Engineer: The target is a RusA family crossover junction endodeoxyribonuclease from the Burkholderia cepacia complex: VTTYTPEKTERYENLVKLAARAAMRSTEPYAGPIRLIVHIGVPIPTSWSQRRQREAAAGAIGATKKPDADNVVKALKDGMNGVVYVDDGQVVDLWVSKRYARTPGVRIEAIELNLKSA

The starting binder is a nanobody: QLQLVESGGGLVQAGGSLRLSCTASGFTDAMGWFRQGPGKEREFVASISWSGGTTYYADSVKGRFTISRDNAKNTLYLQMNSLKSEDTAVYYCAAVGPDVAIGNRVTLYIAWWGKGTRVTVSS

Co-folded model of the target and the binder:
Amino acid sequence: VTTYTPEKTERYENLVKLAARAAMRSTEPYAGPIRLIVHIGVPIPTSWSQRRQREAAAGAIGATKKPDADNVVKALKDGMNGVVYVDDGQVVDLWVSKRYARTPGVRIEAIELNLKSA
Amino acid sequence: QLQLVESGGGLVQAGGSLRLSCTASGFTDAMGWFRQGPGKEREFVASISWSGGTTYYADSVKGRFTISRDNAKNTLYLQMNSLKSEDTAVYYCAAVGPDVAIGNRVTLYIAWWGKGTRVTVSS
Repeated sequence: VTTYTPEKTERYENLVKLAARAAMRSTEPYAGPIRLIVHIGVPIPTSWSQRRQREAAAGAIGATKKPDADNVVKALKDGMNGVVYVDDGQVVDLWVSKRYARTPGVRIEAIELNLKSA
Repeated sequence: QLQLVESGGGLVQAGGSLRLSCTASGFTDAMGWFRQGPGKEREFVASISWSGGTTYYADSVKGRFTISRDNAKNTLYLQMNSLKSEDTAVYYCAAVGPDVAIGNRVTLYIAWWGKGTRVTVSS
């Protein structure tokens, strides 16, 4: 059985780019250091018992199946590159979690930090 | 909780047309279509901004497929014309939440895909 995940295709980054452009509107890309915070919410299987679904929603069951968190982050960084920030090298803080969620999806925050130049 | 439901798939002869729909259970910003053919990776088909003013298409579908949306119905459409056997796939809908840049922060939310709708193009 062929398994599809968003991080395995370059085309997922096109949706990320469109989202980023929509969010930024006419704002220029951030030029300073970036904190990137990523919350990956994977769908809770509807075939699970109600108790198991509640446990998953409460964070008691590890989301250890695909997609791989690092691959999701790569696709997100590629999609935001040149739109949210000039270069993904600007990302100096990276926080990632992957959990089961009742509202599945990926929430991303990119925060330009107010750090002095070296 | 945002849910995406695709519909409109079916069996169609090559050269024919189909219109796919995707209904969202809540507000969305940008939306898009992806597809996965037999034995292939999931690939991008088309995407559209909230206003409908910005669209992107995969090269393989340009000129044949048209993405559109009806924001009053929270519904995304894909008009597929001049269908080819290569268009045979399960088609998936995806959406972005209504996030914007505020000061030094951008927040994005990308909804997970639905179960898809199957399109089979016979020769």

With each chain numbered sequentially, where do they meet?

Analyst: All structures and outcomes here are computed, not measured. The binder's long third loop runs along a target strand, forming backbone hydrogen bonds with target V106, I108, A110 and E112. Binder side chains also cover the neighbouring target helix, from R11 to M24.

Engineer: What about changing the binder's S to E at position 47 and D to M at position 99?

Analyst: S47 only grazes target L18, and D99 target A23 and R107. The mutant is predicted to bind far better and becomes the incumbent, the design to build on. E47 rests against target N14, L15 and L18, and M99 against A20 and A23. Fuller coverage of the helix may help, but neither substitution is isolated.

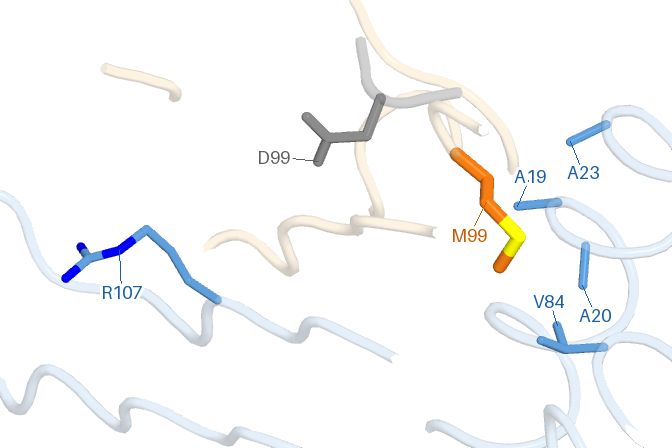
D to M at position 99, old side chain gray and new orange, with target A20, A23 and R107 in blue. Only one of the repeated predictions is pictured each time, with dashes for its possible hydrogen bonds; the text counts only contacts that most of the models share.

Engineer: And I to L at position 110?

Analyst: I110 touches target Y12 and I108 and pairs with the backbone of target V106. Predicted binding is about the same, so the incumbent stays. Leucine keeps that pairing and meets target Y12, V16 and V106, apparently an even hydrophobic trade.

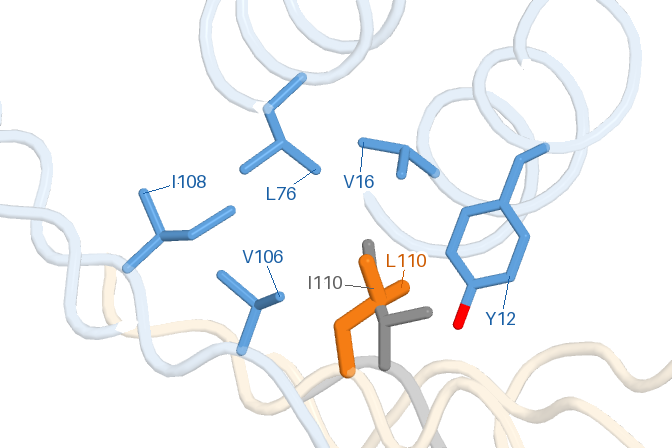
I to L at position 110, with target Y12, V16, V106 and I108.

Engineer: M to D at position 99, with N to T at position 104?

Analyst: M99 lies on target A20 and A23, while N104 hydrogen-bonds to target E112's backbone through both its backbone and side chain. By the model, this mutant is far less likely to bind. It has no reliable placement, so contacts cannot apportion the blame.

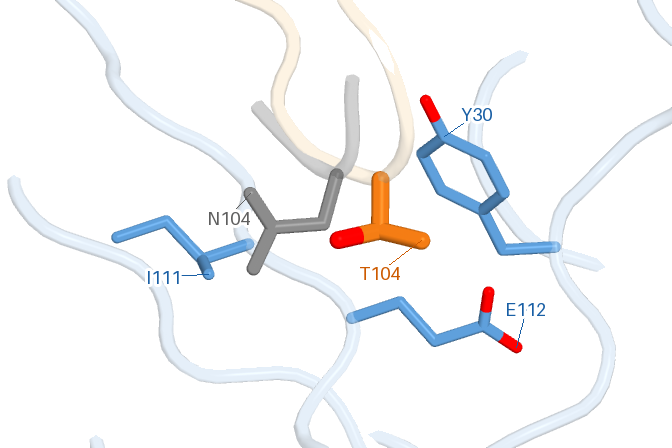
N to T at position 104, with target Y30, I111 and E112.

Engineer: P to Y at position 98, with M to D at position 99?

Analyst: P98 has no lasting contact, and M99 covers target A20 and A23. This pair is predicted to bind better and is carried forward. Y98 spreads over target A19, A22 and A23 and hydrogen-bonds to R25, while D99 just brushes A23. A ring lying on small alanines plausibly makes up for the lost methionine.

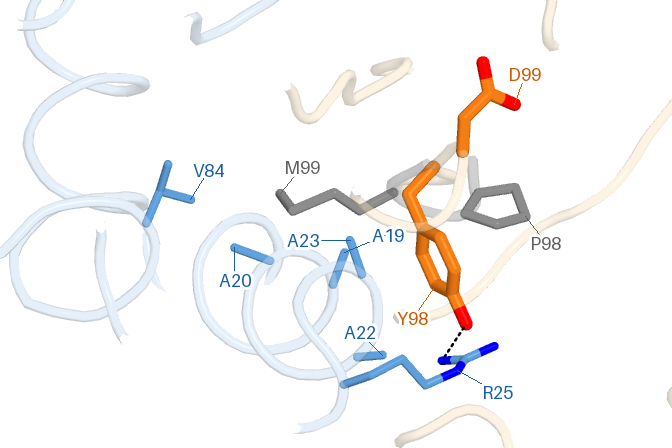
P to Y at position 98 and M to D at position 99, with target A19, A22, A23 and R25.

Engineer: Y to P at position 98, plus V to P at position 100?

Analyst: Y98 holds those alanines and target R25, which V100 also touches. The mutant is predicted to bind far worse. Both prolines scarcely reach the target, suggesting a lost grip on the helix end.

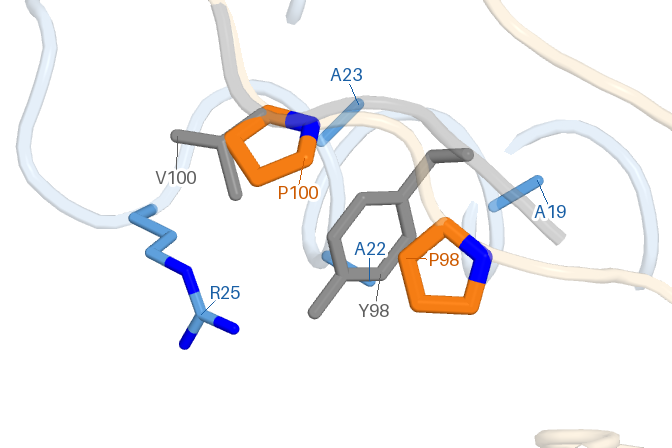
Y to P at position 98 and V to P at position 100, with target A22, A23 and R25.

Engineer: How does V to L at position 96 fare?

Analyst: V96 sits against target L15, V16 and A19. Binding becomes far less likely, by the model. Leucine touches the same residues, but contacts elsewhere disappear, including binder E47's salt bridge to target R11. Its extra length may disturb the seating.

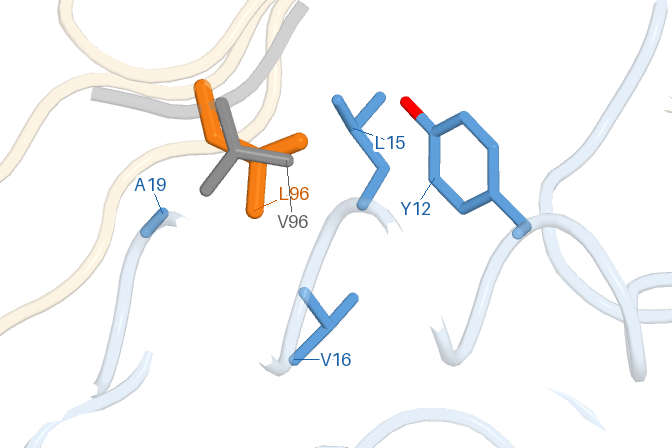
V to L at position 96, with target L15, V16 and A19.

Engineer: Y to D at position 98?

Analyst: Y98 engages target A19, A22, A23 and R25. With aspartate, the design is predicted to bind far worse. D98 makes no stable contact despite the nearby arginine, so negative charge seems no replacement for the ring.

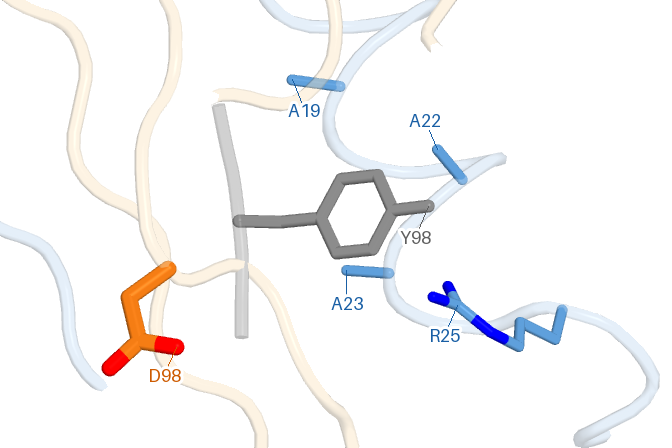
Y to D at position 98, with target A19, A22, A23 and R25.

Engineer: A to L at position 111?

Analyst: A111 has no consistent target partner. This mutant is more likely to bind, by the model, and takes over as incumbent. L111 reaches target Y4, Y12 and L15, and the binder shifts, its Q1 and Q3 leaving target T103. Covering that hydrophobic patch probably outweighs the losses.

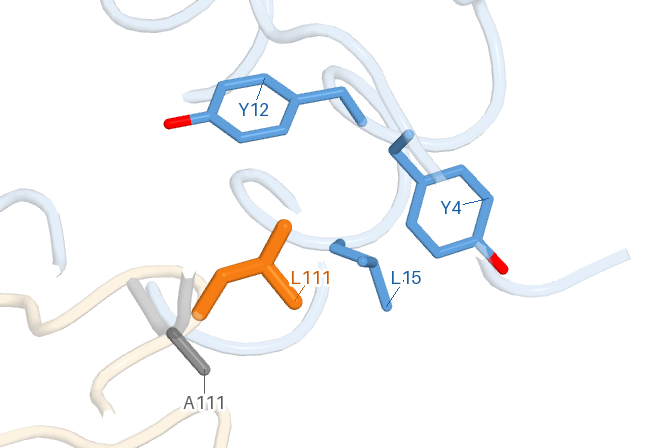
A to L at position 111, with target Y4, Y12 and L15.

Engineer: What about Y to P at position 98 alone?

Analyst: Y98 now lies on target A22 and A23, still bonded to R25. The mutant is predicted to bind far worse. The model cannot place it confidently, which supports tyrosine's role as an anchor.

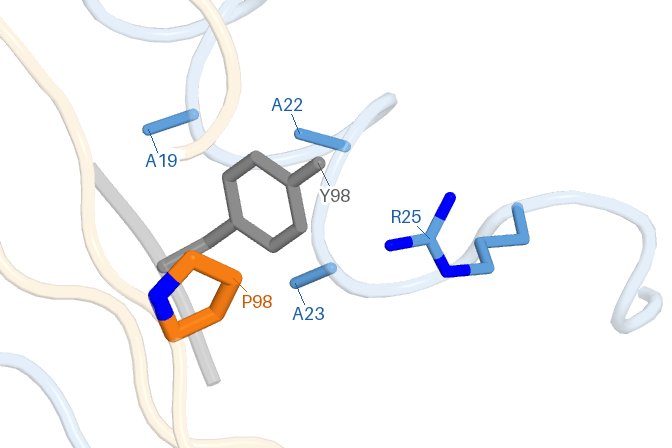
Y to P at position 98, with target A22, A23 and R25.

Engineer: L to M at position 108, with W to E at position 112?

Analyst: L108 nestles among target A19, A20, M80 and I108, pairing with I108's backbone. W112 covers target G105, V106 and R107. The model makes this mutant far less likely to bind. Methionine retains leucine's contacts, whereas glutamate merely skims target T103 and P104. That points toward the lost tryptophan, though the effects are not separated.

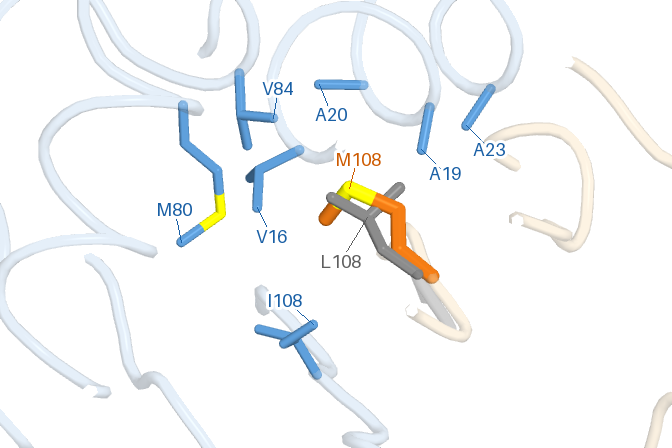
L to M at position 108, with target A19, A20, M80 and I108.

Engineer: L to W at position 108?

Analyst: L108 occupies that same pocket between target helix and strand. The tryptophan version is predicted to bind far worse. No dependable arrangement emerges, perhaps because the ring is too large for the space.

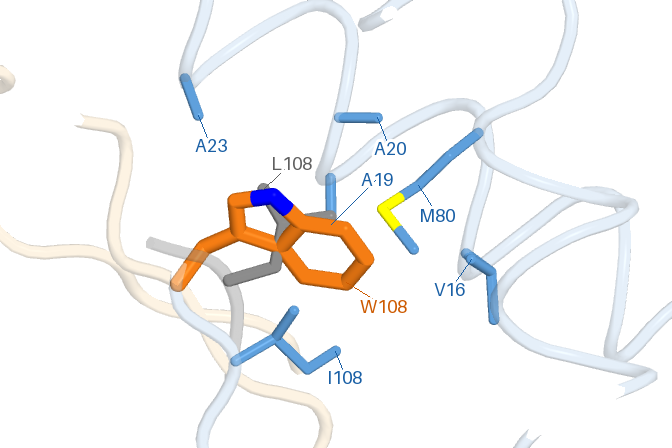
L to W at position 108, with target A19, A20, M80 and I108.

Engineer: D to A at position 29, with V to W at position 106?

Analyst: D29 grazes target L18 and A22. Binder V106 fits against target A23, M24 and V84 and pairs with A110's backbone. Binding is far less likely, by the model, and the placement is uncertain. Crowding by tryptophan is plausible but not isolated.

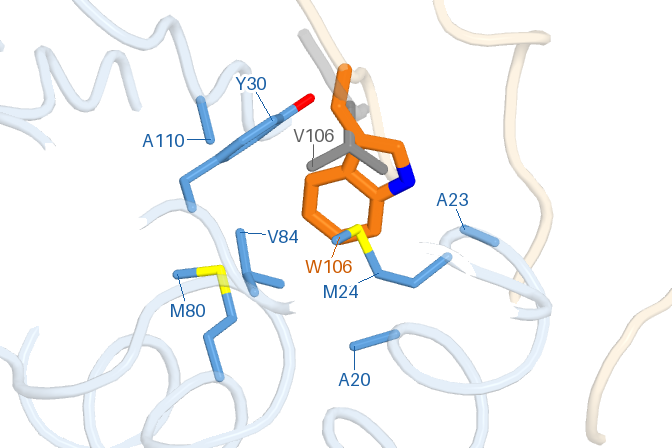
V to W at position 106, with target A23, M24, V84 and A110.

Engineer: F to H at position 27, with N to D at position 104?

Analyst: F27 hardly reaches target R25, while N104 leans on and hydrogen-bonds to target E112. The mutant is predicted to bind about equally well, and the incumbent stands. H27 stays peripheral. D104 keeps the backbone pairing but loses the side-chain bond, which may therefore be dispensable.

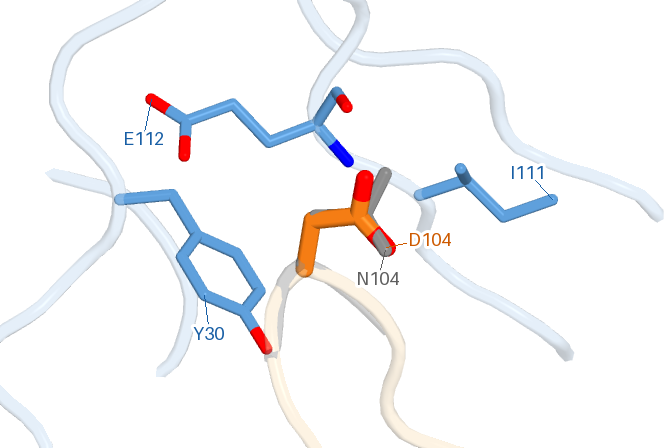
N to D at position 104, with target Y30, I111 and E112.

Engineer: D to T at position 29?

Analyst: D29 lies at the fringe of target L18 and A22. By the model, binding is about as likely as before, so aspartate stays. Threonine only brushes those residues and A19, probably too lightly to matter.

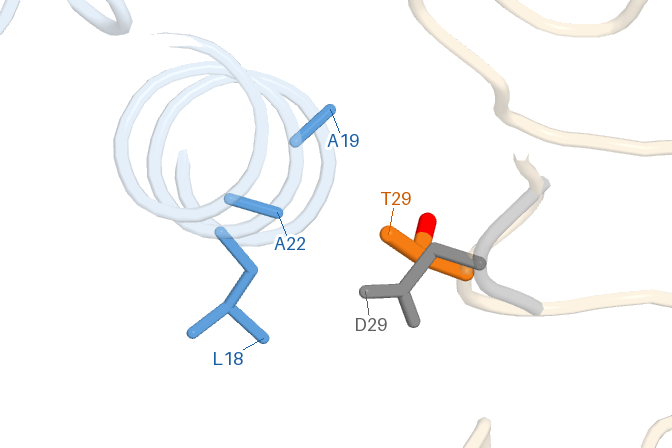
D to T at position 29, with target L18, A19 and A22.

Engineer: V to I at position 96, with L to R at position 111?

Analyst: V96 contacts target L15 and A19, and L111 target Y4, Y12 and L15. This combination is predicted to bind far worse. I96 keeps valine's partners, but R111 leaves the hydrophobic patch to hydrogen-bond with target P104's backbone. Binder W113 loses its own bond there, and E47 its salt bridge. Either the charge or the added bulk at 96 could be responsible.

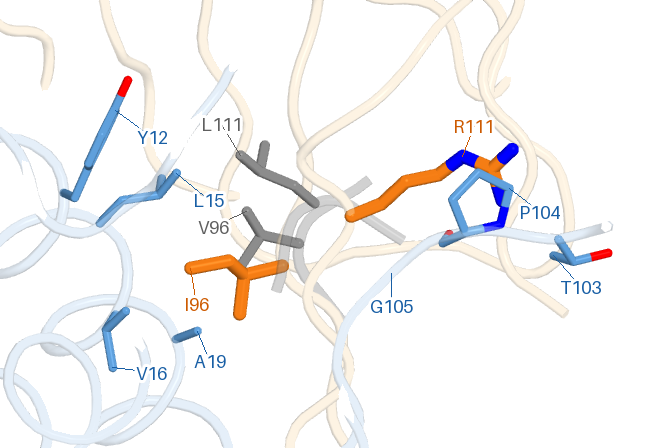
V to I at position 96 and L to R at position 111, with target Y12, L15, A19 and P104.

Engineer: D to L at position 29?

Analyst: D29 has only glancing contact with target L18 and A22. Predicted binding is essentially unchanged, and the incumbent remains. Leucine does settle onto target L18, A19 and A22, so the contacts do not explain the lack of gain.

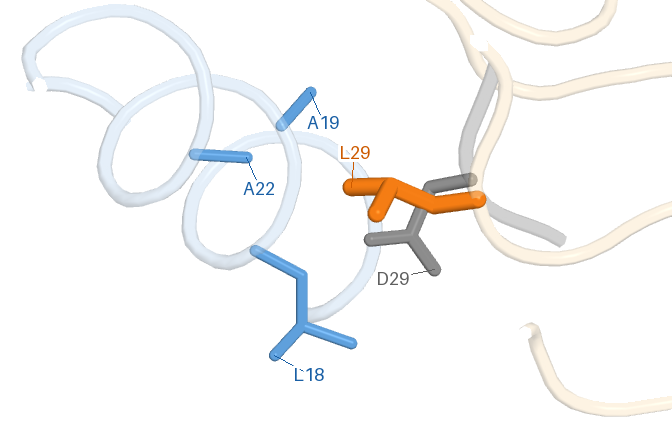
D to L at position 29, with target L18, A19 and A22.

Engineer: Which design comes out best overall?

Analyst: The one with S to E at position 47, P to Y at position 98 and A to L at position 111. It has a confidently modelled interface and is predicted to bind far better than the start: QLQLVESGGGLVQAGGSLRLSCTASGFTDAMGWFRQGPGKEREFVAEISWSGGTTYYADSVKGRFTISRDNAKNTLYLQMNSLKSEDTAVYYCAAVGYDVAIGNRVTLYILWWGKGTRVTVSS

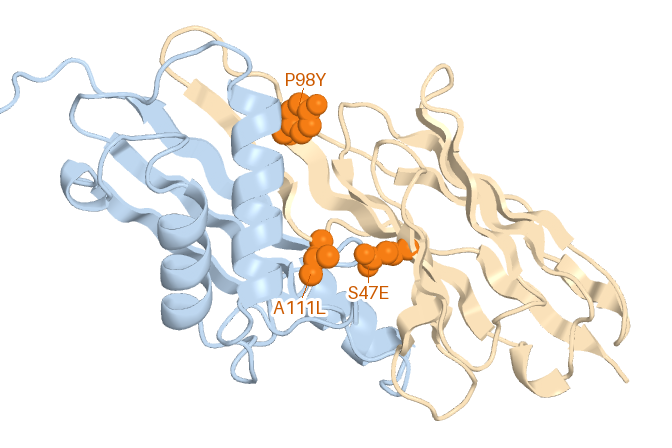
The final complex, target pale blue and binder pale orange, with side chains that differ from the start as orange spheres.

Engineer: So what does this target want from a binder?

Analyst: The predictions favor a loop that pairs with the target strand through the backbones of binder positions 104, 106, 108 and 110, with moderately sized hydrophobic side chains at the latter three. On the helix, they favor a compact valine at 96, tyrosine at 98 beside target A22, A23 and R25, and leucine at 111 against target Y12 and L15. Binder E47 adds a salt bridge to target R11, and binder W112 covers the start of the strand, though neither is tested alone.

They disfavor proline or aspartate at 98, leucine at 96 and tryptophan at 108. Paired substitutions also caution against bulk at 106 and charge at 111 or 112. Binder position 29 tolerates change without predicted benefit, so added contact at the rim is not enough by itself.